Interviewer: The target is HmuY from Porphyromonas macacae: MKTKIYTALMAVLFLSLTSCDKDNKKEKEPTPTPPSATLKEITINASDYAKWTYVNLKTGEMKSFFDFSDCNYFKDGKIVETKPARGKESDLAGFEWHIALNHAFIRTNGGEAIETAVKDLNTAPIPESGYEKDKLVENKVLIDMTFMMQGKMGYAAKSYVNPALFKAYEHIKTGGMPPVEYKPTGKVMVLKCKDGSVAKLKFGNFYKEGKAGYVALSYLFFPAK

The starting minibinder is: MKKIDRKLKEKLFKALKKLVRKNKKIPEDEEDILNRAWDIFMNLIEKLEDPEKFVKEFIKLEE

Designer: Nothing here is measured; all structures and effects on binding are computed predictions.

Interviewer: Binder F13 rests on target M177 and P179, K25 grazes target G77, and D32 hydrogen-bonds to target H171 and Y182. Does F13Y/K25E/D32N loosen the binder's hold?

Designer: Yes, the predicted hold is reduced. Y13 keeps both contacts, but E25 has no steady partner and N32 loses the bond to target Y182. No single mutation can be blamed.

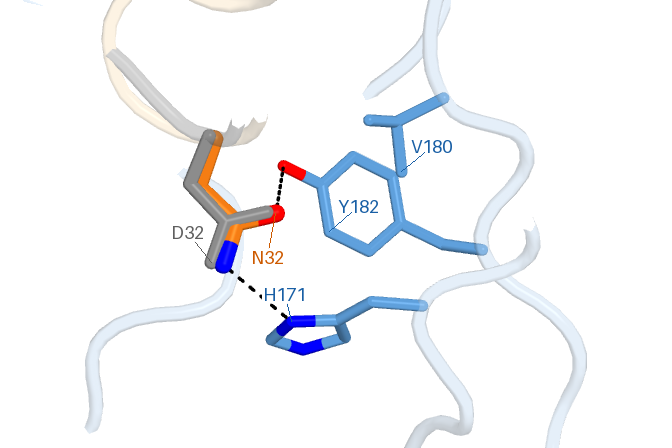
D32N beside target H171, V180 and Y182, with the old side chain gray, the new orange and target residues blue. Throughout, dashed lines are the polar contacts of just the one model drawn; a bond that most other predictions lack is treated as absent in the text.

Interviewer: Back on the starting template, binder F13 lies against target M177 and P179, and L16 brushes target M145. Verdict on F13I/L16D?

Designer: Predicted to be very detrimental. No reliable bound arrangement emerges. Aspartate at a hydrophobic position may destabilize helix 1, though losing the aromatic ring could also matter.

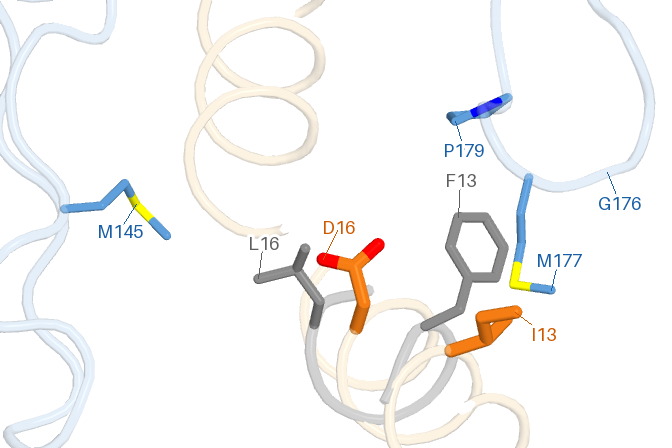
F13I/L16D laid onto the earlier pose, near target M145, M177 and P179.

Interviewer: Binder E10 skims target M177, and V20 touches target M153. Is E10D/V20I a weaker or stronger partner?

Designer: Weaker, the prediction suggests. Both contacts persist, while one hydrogen bond appears elsewhere and another disappears, so the contacts offer no clear explanation.

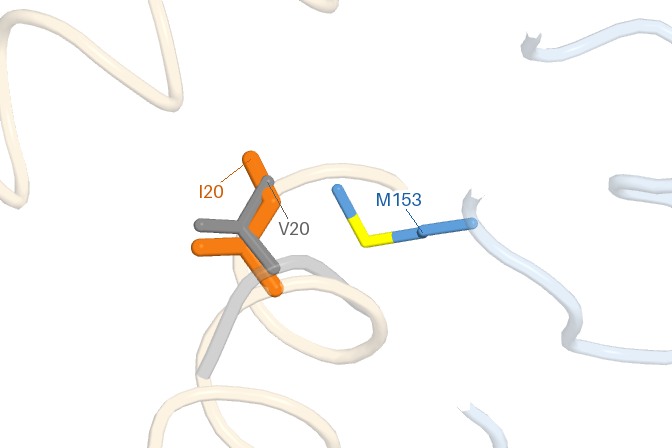
V20I beside target M153.

Interviewer: Binder R36 hydrogen-bonds to target Y49, N102 and L142, F13 meets target M177 and P179, and L61 meets target M149. Does F13R/R36Q/L61Q bind better or worse than the template?

Designer: Worse, as modelled. R13 and Q61 bond to the target backbone at G176 and M148 respectively, but Q36 merely touches target Y49. Losing the arginine's network may contribute.

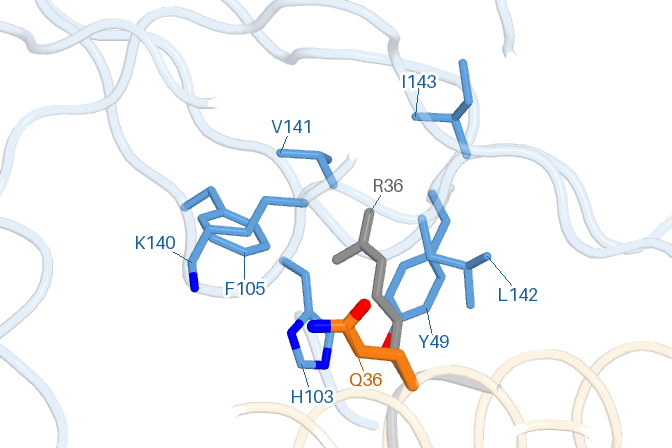
R36Q among target Y49, F105 and L142.

Interviewer: N35M/R36S replaces that same arginine, plus binder N35, which touches target P179 and bonds to the V180 backbone. Is it expected to enhance or reduce affinity?

Designer: Expected to do neither. Both positions lose their hydrogen bonds, but M35 spreads over target P178, P179, V180 and Y182, while S36 touches target Y49 and L142. Extra packing may offset the losses.

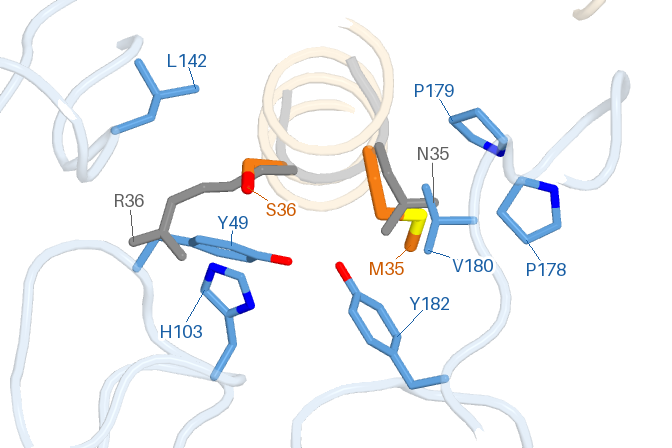
N35M/R36S near target Y49, L142, P179 and Y182.

Interviewer: Binder I33 grazes target L142, M153 and Y155, N35 bonds to target V180, and I40 contacts target Y49, L142 and M145. Does I33D/N35D/I40M enhance binding?

Designer: Yes, predicted binding is enhanced, and this becomes the template. D33 hydrogen-bonds to target Y155, D35 keeps its bond and adds target Y182, and M40 extends to target I143 and D144. A new polar partner and methionine's flexible reach plausibly help, though their shares are unknown.

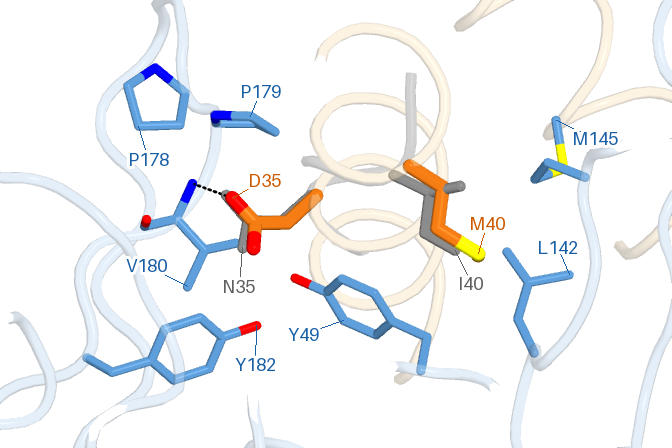
N35D/I40M near target Y49, L142, M145, V180 and Y182.

Interviewer: Binder D29 forms a salt bridge with target K140, and L44 touches target M148. Does D29Q/L44M weaken the hold?

Designer: No, the computed hold is about the same, so the template stays. Q29 bonds to the backbone of target K140, perhaps compensating for the bridge, and M44 adds target T146.

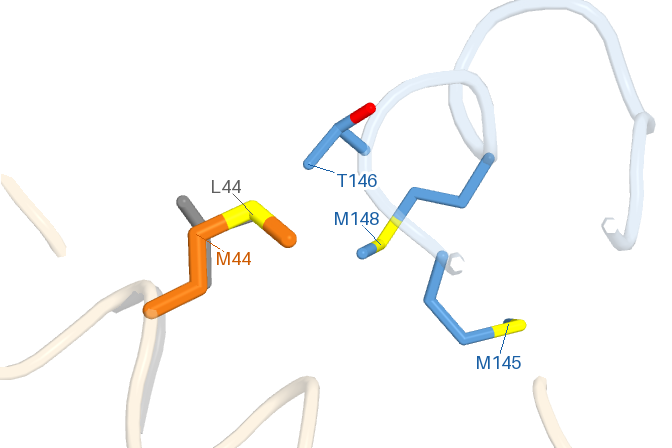
L44M beside target M145, T146 and M148.

Interviewer: Binder K24 bonds to target N139 and touches Y155; A37 and L61 meet target M145 and M149 respectively. Your verdict on K24M/A37T/L61W?

Designer: Detrimental, by prediction. T37 keeps its contact and W61 gains a backbone bond to target M149, but M24 disengages. Binder D32 and D33 lose bonds to target Y182 and Y155, suggesting that local gains come with a poorer fit elsewhere.

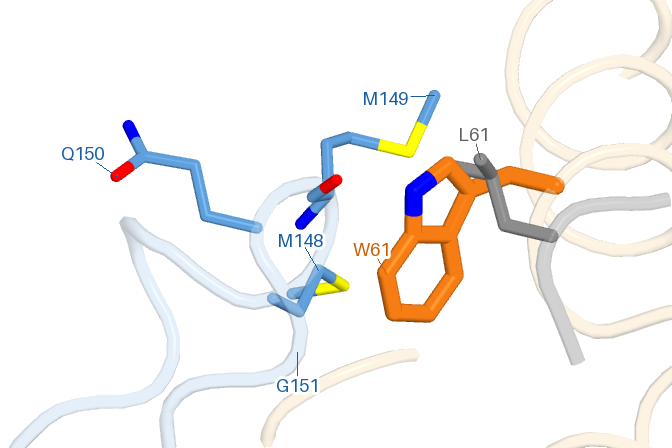
L61W beside target M149, Q150 and G151.

Interviewer: Binder K22 shares a backbone hydrogen bond with target G77, and E62 hardly reaches target G151. Is K22D/E62P a weaker or stronger partner?

Designer: Apparently neither, as modelled. D22 only brushes the target and P62 has no lasting contact. Binder N23 takes over the backbone pairing with target G77, which may cushion the change.

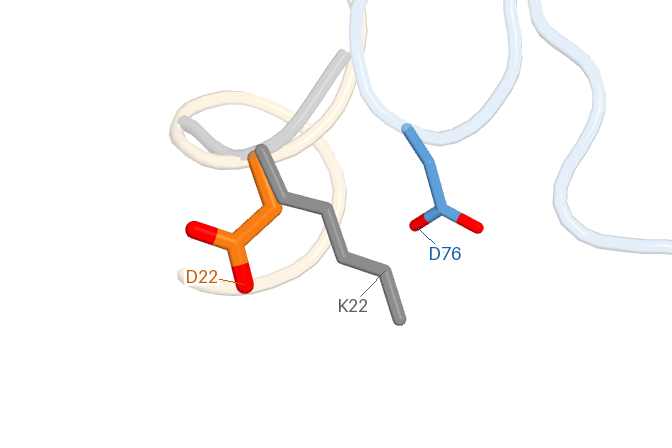
K22D beside target D76.

Interviewer: Binder L16 skims target M145, D29 pairs with target K140, and L61 touches target M149. Tell me whether L16I/D29L/L61I binds better or worse.

Designer: Neither; predicted binding looks about equal. I16 makes no steady contact, I61 keeps its partner, and L29 leans on target K140. The salt bridge seems dispensable.

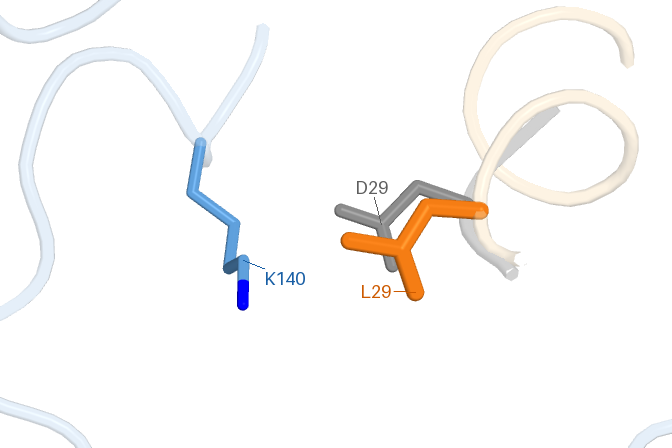
D29L beside target K140.

Interviewer: Binder K9 and F13 touch target M177, while N23 bonds to the target backbone at F74, D76, G77 and G151. Should K9F/F13W/N23K raise or lower affinity?

Designer: It is expected to lower it sharply. The new aromatics keep their positions' contacts, but K23 loses all those bonds. Lysine probably cannot replace a compact amide that both donates and accepts hydrogen bonds, though the bulkier rings may also hurt.

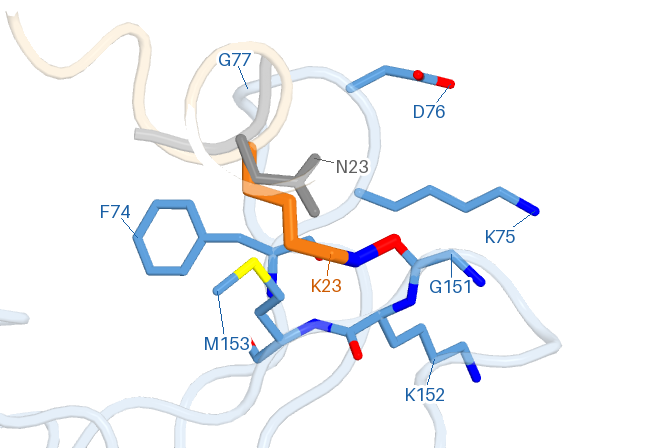
N23K among target F74, D76, G77, G151 and M153.

Interviewer: Binder D32 bonds to target H171 and Y182, and D33 to target Y155. Is binding enhanced by D32G/D33Y?

Designer: No, it is essentially unaltered in the prediction. G32 makes only glancing contact, while Y33 settles against target F105 and K140. Its ring may make up for the missing bonds.

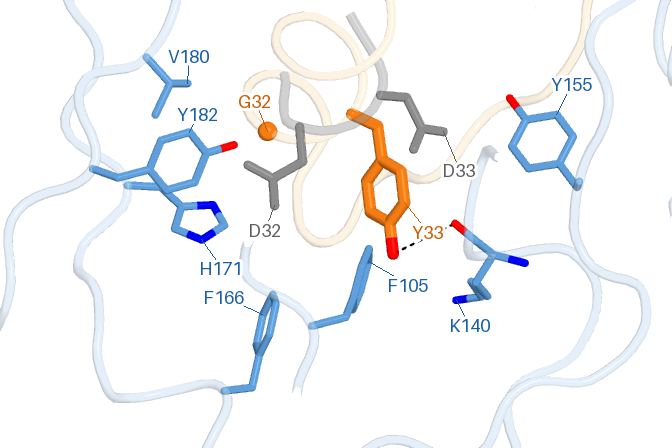
D32G/D33Y near target F105, K140, Y155 and H171.

Interviewer: K24E/D32L replaces that same D32, along with binder K24, which contacts target N139 and Y155. Does it reduce the hold?

Designer: No, the modelled hold hardly changes. E24 disengages, but binder K25 picks up target F74 and N139, and L32 nestles against target F105 and Y182. Nonpolar contact seems a workable substitute at position 32.

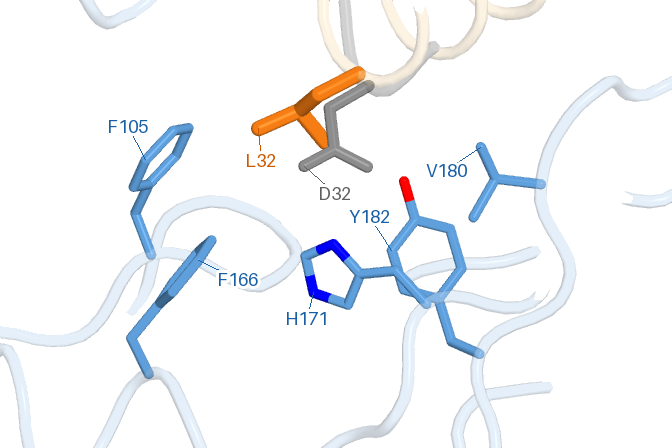
D32L among target F105, H171 and Y182.

Interviewer: Binder A37 sits against target M145, and F54 against target M148 and M149. Verdict on A37D/F54M?

Designer: Strongly detrimental in the prediction. The binder shifts, D37 only grazes target H103, L142 and Y182, and M54 loses target M148. A charge probably fits badly where alanine met methionine, although the lost ring may contribute.

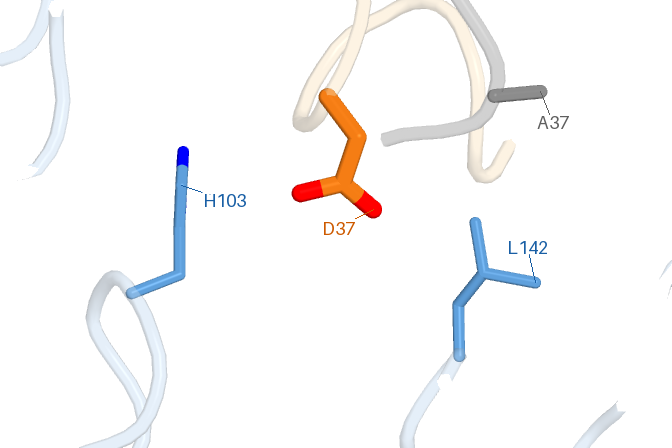
A37D near target H103 and L142, with the old binder laid onto the new pose.

Interviewer: Binder L19 touches target G151 and M153, while K25, in the binder's loop, has no steady partner. Is L19F/K25P weaker or stronger?

Designer: Stronger, it appears from the prediction, and it becomes the template. F19 adds target M145, M148 and K152, and P25 meets target F74, N139 and Y155. Aromatic rings suit methionine-rich surfaces, and proline may steady the loop; either could help.

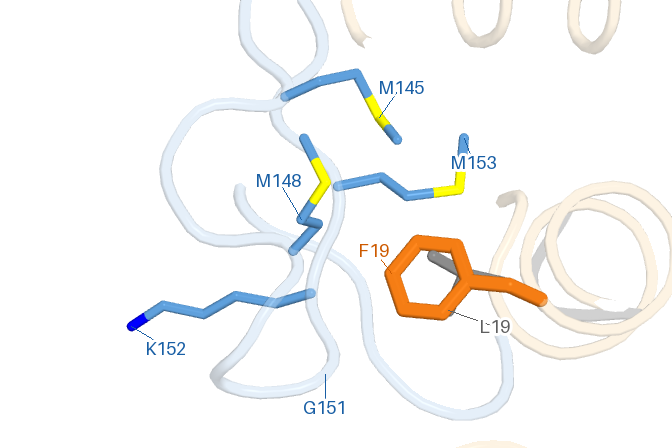
L19F among target M145, M148, G151, K152 and M153.

Interviewer: P25S/D35N/M40I removes that proline and reverts binder D35, on target P179, V180 and Y182, and M40, on target Y49 and L142 through M145. Better or worse than the template?

Designer: Worse, as computed. S25 loses steady contact, N35 gives up target Y182, and I40 gives up target I143 and D144. Reduced packing is the likely cause.

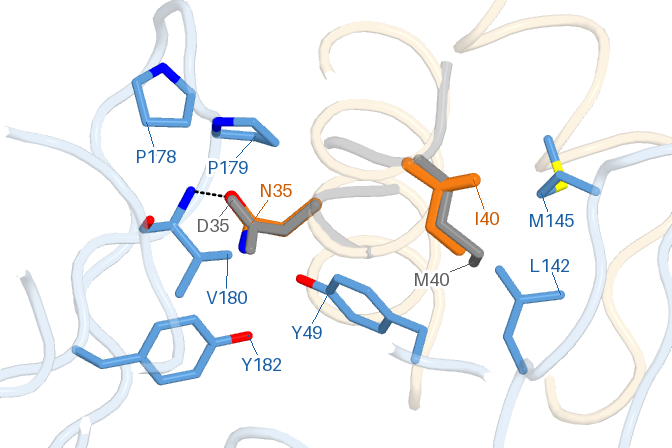
D35N/M40I near target Y49, L142, M145, V180 and Y182.

Interviewer: Binder F19 and F58 lie on the target's methionines, while R36 bonds to target N102 and L142 and touches Y49 and F105. Is F19W/R36D/F58M expected to enhance or reduce affinity?

Designer: Expected to reduce it greatly. W19 and M58 keep their partners, but D36 contacts only target Y49, and binder F54 loses target M148. Shortening residue 36 and reversing its charge is a plausible cause, though not an isolated one.

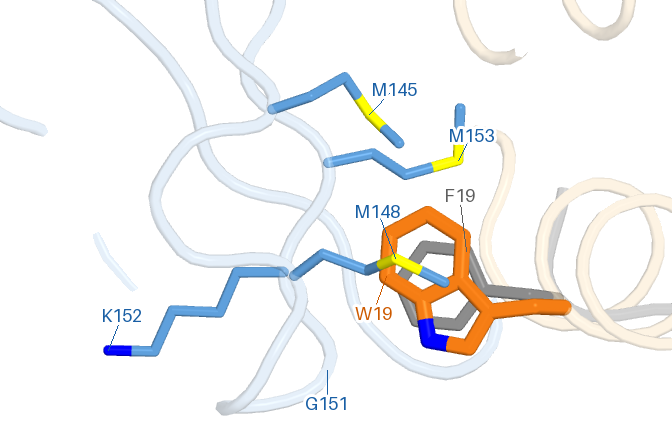
F19W among target M145, M148, G151, K152 and M153.

Interviewer: Which design comes out best overall?

Designer: The one carrying L19F/K25P/I33D/N35D/I40M, predicted to bind better than the start, with a confidently modelled interface: MKKIDRKLKEKLFKALKKFVRKNKPIPEDEEDDLDRAWDMFMNLIEKLEDPEKFVKEFIKLEE

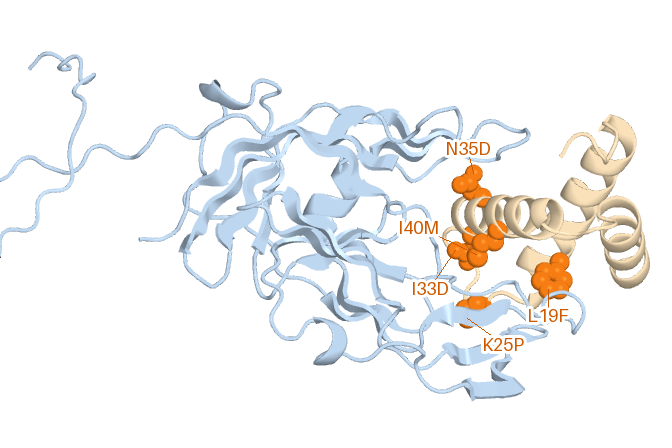
The final complex, with the target pale blue, the binder pale orange and side chains that differ from the start as orange spheres.

Interviewer: What does this target want from a binder?

Designer: The predictions favor hydrophobic cover for target M145, M148, M149 and M153, supplied by aromatic binder F19, F41, F54 and F58, flexible M40 and small A37. Binder F13 and W38 cover the target's M177 to P179 stretch, and P25 fits against target F74 and Y155.

They also favor hydrogen bonds to the target backbone from an amide at binder position 23, aspartate at 35 and arginine at 36, although serine at 36 is tolerated alongside M35. Binder positions 29, 32 and 33 can trade polar contacts for packing.

They argue against aspartate at binder positions 16, 36 and 37, lysine at 23, and replacing F13. Each of those comes with other mutations, so the individual warnings remain inferences.